How can a binder grip a surface crowded with arginines? The site considered here, on a DUF4440 domain-containing protein from the Terrabacteria group, sets these long, positively charged side chains beside a hydrophobic patch and several aspartates. Charged groups are costly to pull out of water, so a binder that covers them has to offer something in return.

The target sequence: MGGMTGPDRPAAEAPVSDHDRELILGAATDYIESWLDGDAERMARCLHPDLVKRSVDLTDDGPVVDTISRDDMVDATRAGRGRRYERPYDVDLFDAYGDIATVRVWSSVYMDYLHVGRFGDTWRLVNVLWQRRPGR

The starting binder, a nanobody: QVQLQESGGGLVQAGGSLRLSCVASGRTSSNDFFVWFRQAPGKERKFVAAIEKGFTNYAESVKGRFTISRDNAKNTVHLQMNSLKPEDTAVYYCHSQPDFGWRQYWGKGTQVTVSS

This is the structural model for those sequences.
């Protein structure tokens, strides 16, 4: 059987434990549930201080990129912007490698692609790329 | 694309009232999310009140004393501030996030000073 030496797939090279996978999904769940609940402290705990969210918005003049800081997201959560949205959502861990992971959160109004990083014994969101769902 | 202009600040004695206004112009929607924040010198900016589609929310420290409202015909958001206390002294900022996206718009602020 012809094989390759060393790891053939990224997950085999830098595996992420089942416990860490639960923590990654927990961080993503904290993100969406804190938003829907207006729970600013829970939101703040799942976001790295240097978190940046970016959207690609399509305008009549073409696509533009909007940027939201960690503090902006916490402020919007505290103000309750997310509380009026319908609660059903879907959280999907797409990949995890060493100290980083990609998670998709699909909620009533938004599609969020999250990058989650390990910082000591915790996992926190570092980036979000997102857009509003069509017609929502 | 959106401009926010606050007005209505000033000096008032404790127990008094003020009404702040924030006029929004440019590309606006009746569903836009509006927030009043305030910031005292040397302090963090703090949430005061928010309004979106008639849904309102208030910081605990102002509940029962402040009322946020919106006049869609004039594209204006108001903050009625009653029973003012010296602790309410701050620059009050109007903040808006459009219904379609999360672009952040800030007014320049209006000073509220409550003397004892």
């Amino acid at each position: 059987m012809g094989g390759m030496t060393g790891p053939d797939r990224p997950a085999a090279e830098a595996p992420v434990s089942d416990h860490d996978r639960e923590l990654i999904l927990g961080a993503a769940t904290d993100y969406i549930e804190s938003w829907l609940d207006g729970d600013a402290e829970r939101m703040a705990r799942c976001l790295h201080p240097d978190l940046v969210k970016r959207s690609v918005d399509l305008t009549d003049d073409g696509p533009v990129v909007d940027t939201i800081s960690r503090d902006d997201m916490v402020d919007a959560t505290r103000a309750g912007r997310g509380r009026r949205y319908e609660r059903p959502y879907d959280v999907d861990l797409f990949d995890a490698y060493g100290d980083i992971a990609t998670v998709r959160v699909w909620s009533s109004v938004y599609m969020d692609y999250l990058h989650v990083g390990r910082f000591g014994d915790t996992w926190r969101l570092v980036n979000v790329l997102w857009q509003r769902r069509p017609g929502r | 694309q959106v401009q926010l202009q606050e007005s209505g600040g000033g000096l008032v004695q404790a127990g008094g009232s003020l009404r702040l206004s924030c006029v929004a112009s440019g590309r606006t929607s009746s569903n836009d999310f509006f927030v009043w924040f305030r910031q005292a010198p040397g302090k963090e900016r703090k949430f005061v009140a928010a309004i979106e589609k008639g849904f309102t929310n208030y910081a605990e420290s102002v509940k029962g004393r402040f009322t946020i409202s919106r006049d869609n015909a004039k594209n204006t958001v108001h903050l009625q501030m009653n029973s003012l206390k010296p602790e309410d002294t701050a620059v009050y900022y109007c903040h808006s996030q459009p219904d379609f996206g999360w672009r952040q718009y800030w007014g320049k602020g209006t000073q509220v000073t409550v003397s004892s």

All structures and binding effects described here were computed, and none was measured. Residues are numbered sequentially along each chain, not by an antibody scheme.

In the starting model, W102 in the binder's CDR3 loop lay among target residues W35, I68, M73, A76, R81, Y110 and W130. The binder's F33, V35, F47 and A50 gathered around target A79, on a helix. Binder E52 and D99 formed salt bridges with target R84, as did binder R103 with target D66. A script chose the mutations, and each mutant was built from and compared with the incumbent, the best design up to that point.

The first mutant combined E52N, F100Y and Q104R. E52 had paired with target R84, F100 had no consistent partner, and Q104 had rested against target D72. Predicted binding was essentially unchanged, and the starting design stayed. N52 hydrogen-bonded to target R84, Y100 reached target R132, and R104 formed a salt bridge with target D72. One salt bridge had been traded for another, so gains and losses may have cancelled.

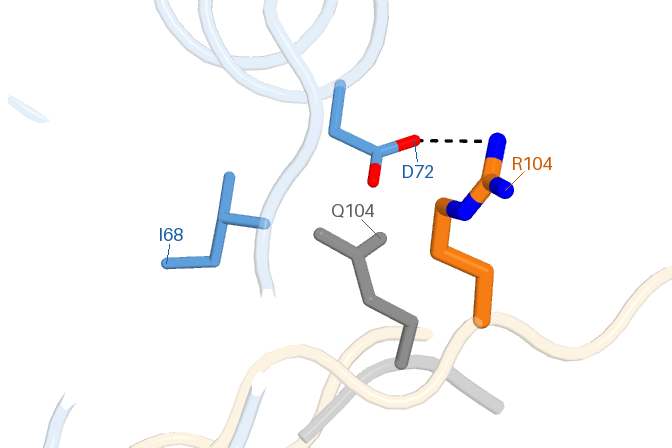
Q104R beside target I68 and D72, with the old side chain gray, the new one orange and target residues blue. Each close-up shows one of several predicted models, with close polar atoms joined by dashes; a bond that most other predictions lack is treated as absent in the text.

Q104R was next paired with G101P, at a glycine that had only grazed target D57 and R81. The pair was predicted to be tolerated, without displacing the incumbent. P101 leaned on target D57, while R104 bridged to target D72 and hydrogen-bonded to the backbone of target T67. Losses elsewhere, including the hydrogen bond from binder W102 to target Y110, perhaps offset these additions.

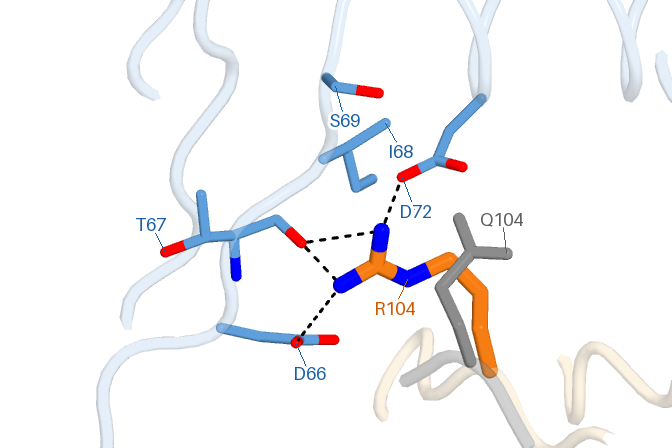
Q104R with target D66, T67, I68 and D72.

F33Y added a single hydroxyl to the CDR1 ring that lay against target A79 and R81. Computed binding went down sharply. The mutant could not be placed reliably on the target, so any reason is an inference: there may be no room for a polar group at the tip of a rigid ring so close to the helix.

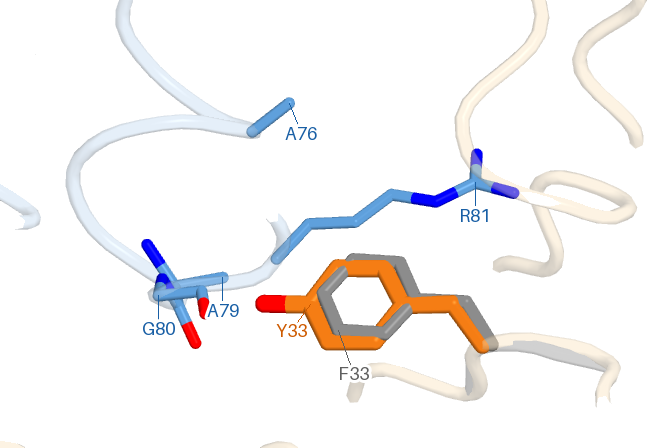
F33Y laid onto the incumbent's pose, near target A79, G80 and R81.

F33Q replaced the same ring with a flexible amide, and D99E lengthened the acid that had paired with target R84. This mutant was about as good a predicted binder as the incumbent, which remained. Q33 kept contact with target R81 but not A79, and E99 made a backbone hydrogen bond to target R84 in place of the salt bridge. An aromatic ring at position 33 thus seemed dispensable, at least alongside D99E.

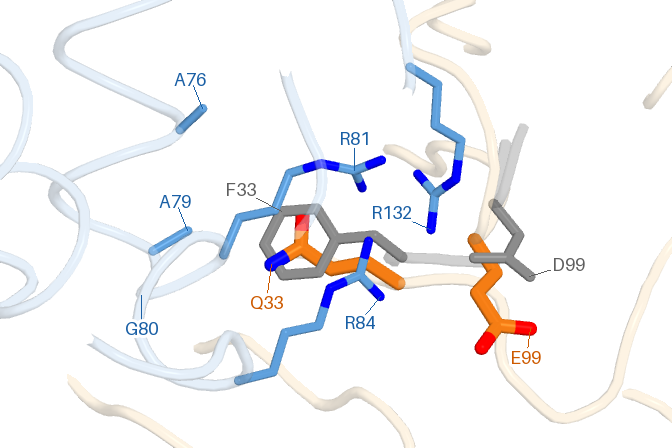
D99E and F33Q with target A79, R81, R84 and R132.

F33E put an acid next to target A79 and R81, together with P98Y, at a proline whose backbone had hydrogen-bonded to that same arginine. The combination was predicted to weaken binding greatly, and it yielded no trustworthy arrangement of the complex. Burying a charge against an alanine could be expensive, though the new tyrosine might equally have disturbed CDR3.

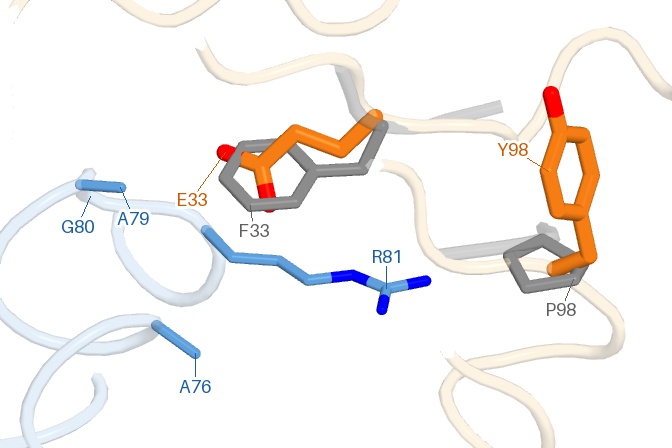
F33E and P98Y laid onto the incumbent's pose, near target A76, A79 and R81.

Another mutant carried the shorter acid, F33D, along with D99R, which reversed the charge facing target R84. It was a poorer predicted binder. Its contacts were uncertain, but repulsion between arginines and an acid in a partly nonpolar setting were both plausible causes.

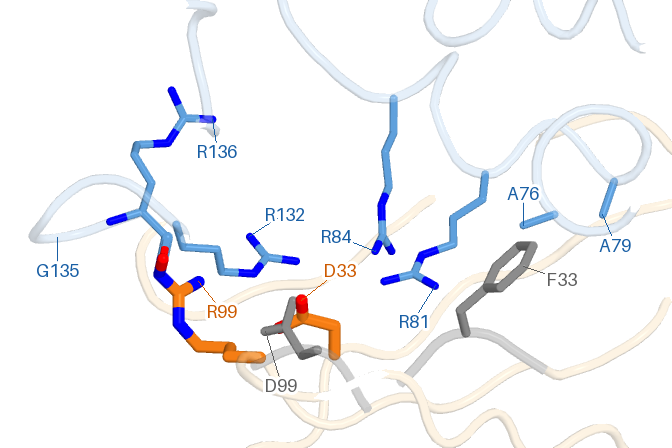
D99R and F33D with target A79, R81, R84 and R132.

F33Y returned in the company of K53R and F100L. K53 had lain against target R84 despite their like charges, while F100 had no regular contact. Predicted binding was much reduced, with no dependable pose. Since F33Y alone had produced a large drop, little could be learned about its companions.

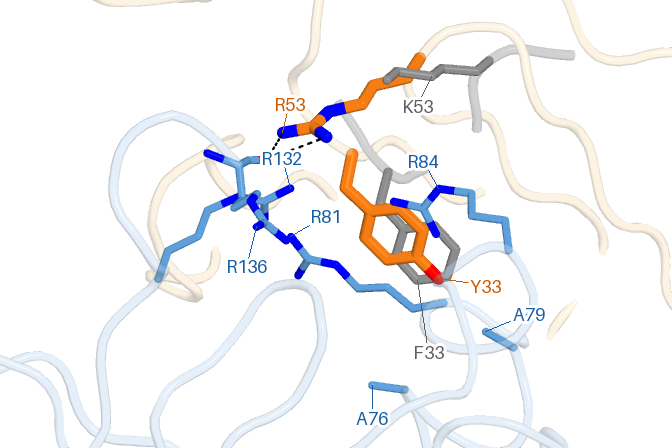
F33Y and K53R with target A79, R81 and R84.

F55L and Q104E changed a CDR2 ring that brushed target G80 and R83 and the glutamine beside target D72. Together they were predicted to be severely damaging, and the binder's position became uncertain. A glutamate would be expected to repel that aspartate, although loss of the ring may also have contributed.

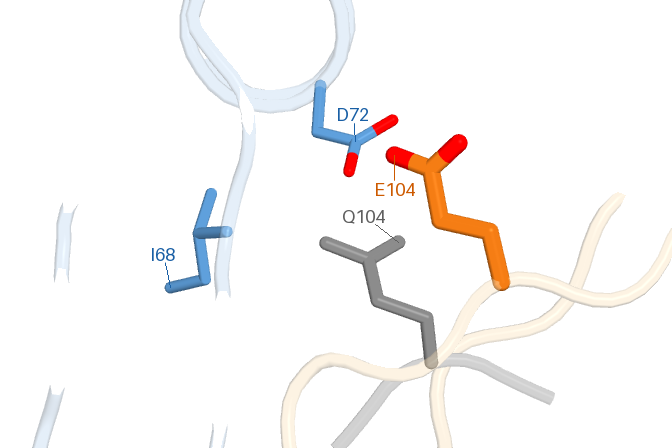
Q104E next to target I68 and D72.

R103Y, on its own, replaced the arginine that had touched target D66 and formed a salt bridge with it. Computed binding went down. No clear pose emerged, but a neutral ring presumably suited this acidic edge of the site less well than a flexible, positive side chain.

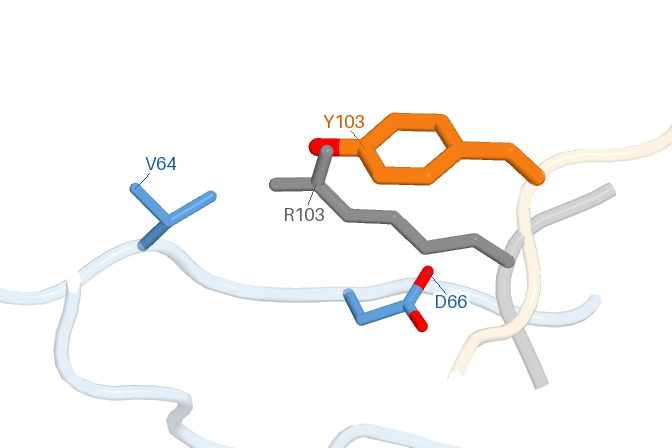
R103Y near target V64 and D66.

Q97T, P98E and F100Y then altered CDR3 together. Q97 had touched and hydrogen-bonded to target R81, P98 had bonded to it through the backbone, and F100 had lacked a steady partner. Predicted binding was improved, and this mutant became the incumbent. T97 still touched target R81, E98 preserved the backbone bond, and Y100 lay against target R132. Binder K53 also lost its contact with the like-charged target R84. Extra negative charge near the arginines may have helped, although E98 formed no salt bridge and no single mutation could be credited.

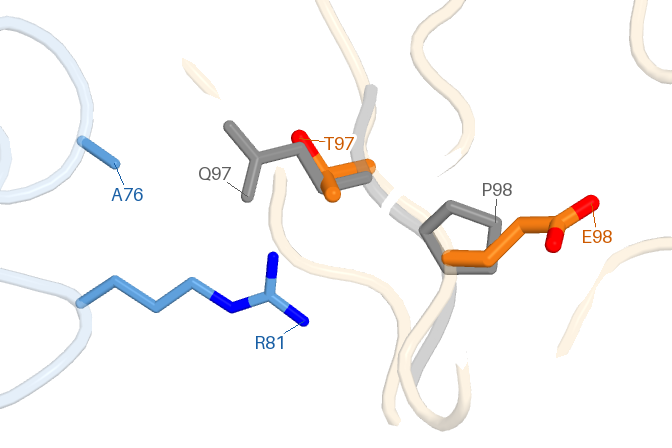
Q97T and P98E with target A76 and R81.

On this background came F55L and Y100I. F55 now rested on target G80, R83 and R84, and Y100 on target R132. Swapping both rings for aliphatic side chains was predicted to weaken binding. I100 still reached target R132, but L55 retained only target R84, suggesting that a broad ring covered this stretch of the target better than leucine did.

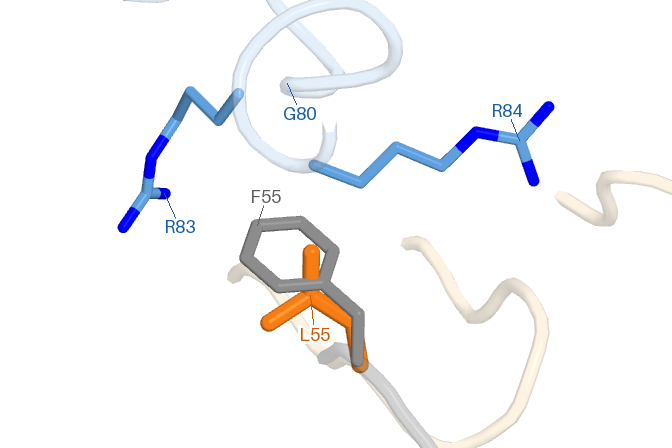
F55L with target G80, R83 and R84.

E52N and Q104R were then tried again. In the incumbent, E52 formed a salt bridge with target R84 and Q104 a hydrogen bond with target D72. Computed binding went up, and both mutations were carried forward. N52 hydrogen-bonded to target R84, while R104 paired with target D72 and bonded to the backbone of target T67. Binder R103 switched its salt bridge from target D66 to target D57. This design differed from the first mutant, which had brought no gain, only by Q97T and P98E, so the pair's value apparently depended on the surrounding loop.

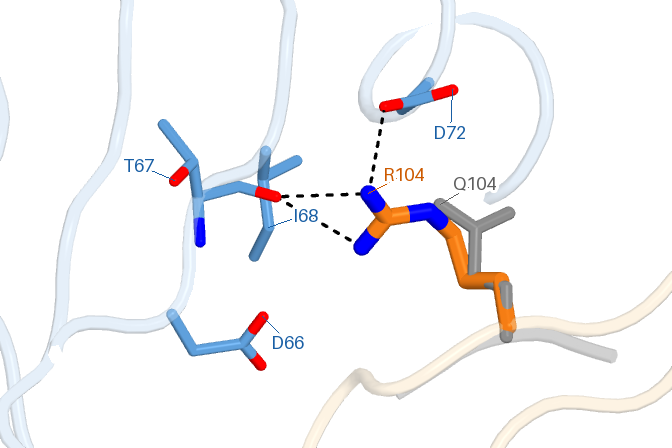
Q104R among target D66, T67, I68 and D72.

D99E came next, by itself. D99 at this stage formed salt bridges with target R84 and R132, and backbone hydrogen bonds with target R81 and R132. The mutant was a better predicted binder and took over as incumbent. E99 gave up the bond to target R81 but kept both salt bridges, added a hydrogen bond to target Y85 and settled against target R132. With the charge unchanged, the reach of one extra methylene was the likely benefit.

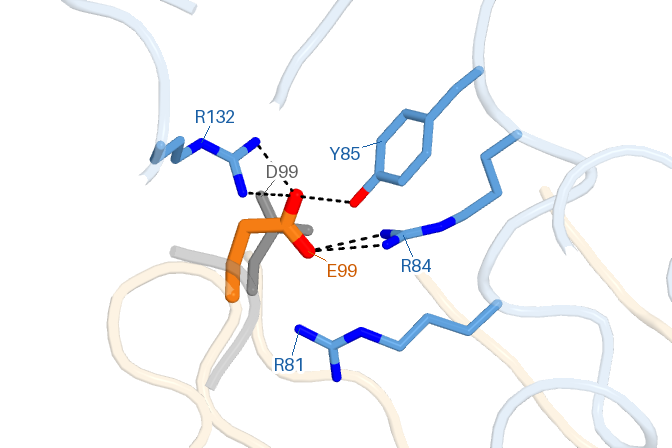
D99E with target R81, R84, Y85 and R132.

V35L and N57Y enlarged two residues facing the target helix. V35 had touched target A79, and N57 had hydrogen-bonded to target R83 and to the backbone of target R78 and A79. Predicted binding fell steeply, and the mutant found no convincing position. Tyrosine probably could not reproduce the short amide's backbone bonds, and leucine may have crowded the alanine.

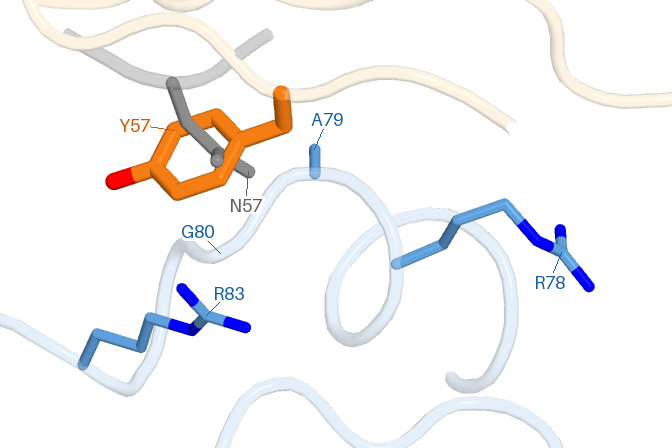
N57Y beside target R78, A79, G80 and R83.

Y100V, G101A and R104W arrived together. Y100 had lain on target R132, G101 had no lasting contact, and R104 in this incumbent held only its bond to the backbone of target T67. Computed binding stayed about level, so the incumbent was retained. V100 still met target R132, A101 skimmed target D57 and D66, and W104 rested on target D72. Binder R103 regained its salt bridge with target D66, and binder W102 its bond to target Y110, possibly making up for the lost hydrogen bond.

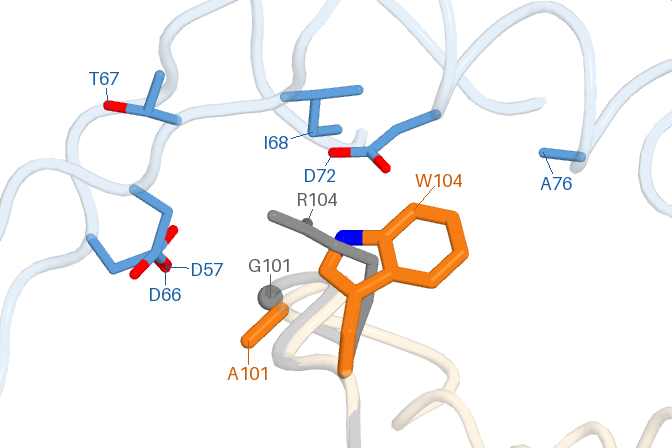
R104W and G101A with target D57, D66, T67 and D72.

F33E, Y100W and W102F changed three aromatic residues. F33 had contacted target A79, R81 and R84, Y100 had touched target R132, and W102 had filled the hydrophobic patch around target W35 and W130. The result was a far poorer predicted binder, whose contacts could not be assigned. Acids at position 33 had accompanied earlier losses, and a smaller ring at 102 might have left the patch partly empty.

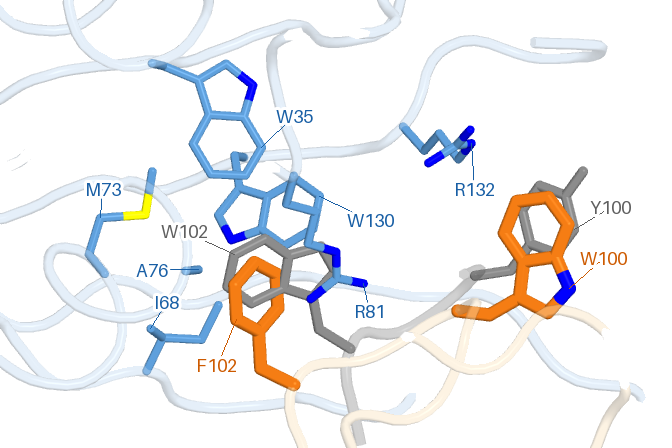
W102F and Y100W with target W35, I68, M73, W130 and R132.

In F55I, E98Y and W102Q, the mutations fell on the ring covering target G80, R83 and R84, the acid whose backbone bonded to target R81, and the tryptophan in the hydrophobic patch. They were predicted to be highly damaging, leaving no credible pose. Glutamine would be a poor match for such nonpolar surroundings, though the other two changes could have shared the blame.

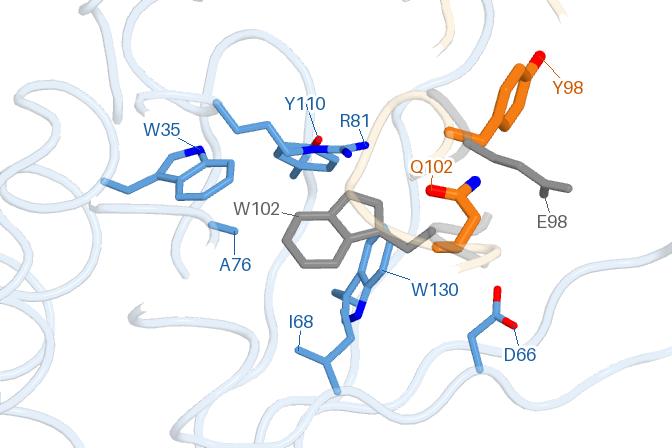
W102Q and E98Y laid onto the incumbent's pose, near target W35, I68, R81 and W130.

T97R was combined with W102F. T97 had rested against target R81, and W102 against target W35, I68, M73, A76, R81 and W130. Computed binding dropped a long way, and the geometry of the complex was unresolved. An arginine facing another arginine, a ring too small for the patch, or both could have been responsible.

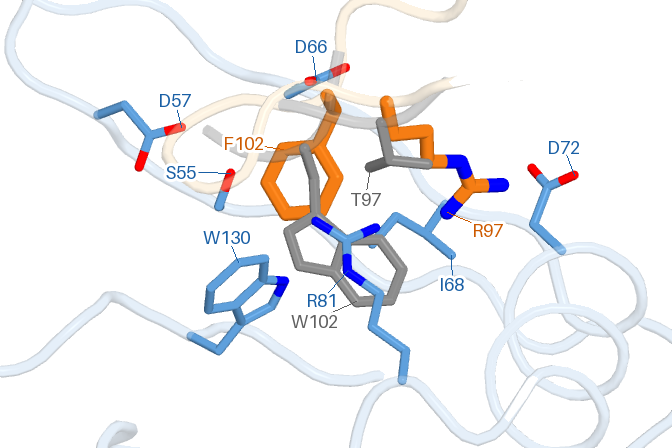
W102F and T97R with target D66, I68, R81 and W130.

The best design overall was the incumbent established by D99E, carrying E52N, Q97T, P98E, D99E, F100Y and Q104R. It was a far better predicted binder than the starting nanobody, and its interface was modelled with moderate confidence.

Its sequence: QVQLQESGGGLVQAGGSLRLSCVASGRTSSNDFFVWFRQAPGKERKFVAAINKGFTNYAESVKGRFTISRDNAKNTVHLQMNSLKPEDTAVYYCHSTEEYGWRRYWGKGTQVTVSS

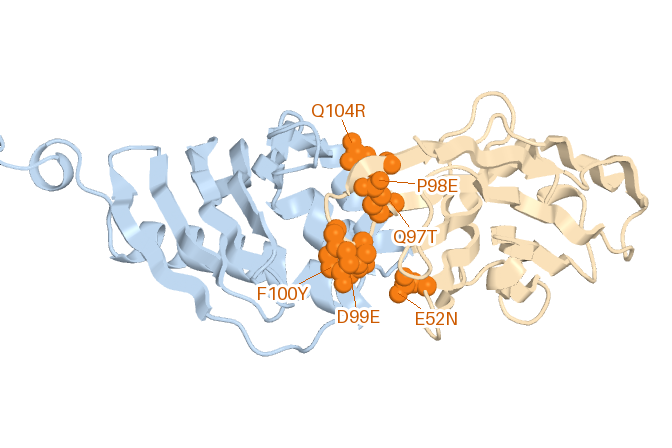
The whole final complex, with the target pale blue, the binder pale orange and side chains that differ from the start as orange spheres.

The predictions favored a binder with a nonpolar center and well-placed polar groups around it. Tryptophan at binder position 102 covered the target's hydrophobic patch, binder F33, V35 and F47 enclosed target A79, binder F55 lay across target G80, R83 and R84, and binder N57 bonded to the helix backbone. Every mutant that changed position 35, 55, 57 or 102 had reduced predicted binding, although none of those changes was tested alone.

Facing the target's arginines, the clearest preference was for glutamate at binder position 99, long enough to engage target R84, Y85 and R132. Binder T97, E98 and Y100 were favored as a group, and N52 with R104 once that group was present. Toward the target's aspartates, arginine was preferred to tyrosine at binder position 103, even though its salt bridge did not persist in the final model. Positions 100, 101 and 104 accepted some variety.

The predictions argued against tyrosine at binder position 33 and, less directly, against acids there, extra bulk at 35 and 57, a smaller side chain at 102, and like charges brought face to face, as with arginine at 97 or 99 or glutamate at 104.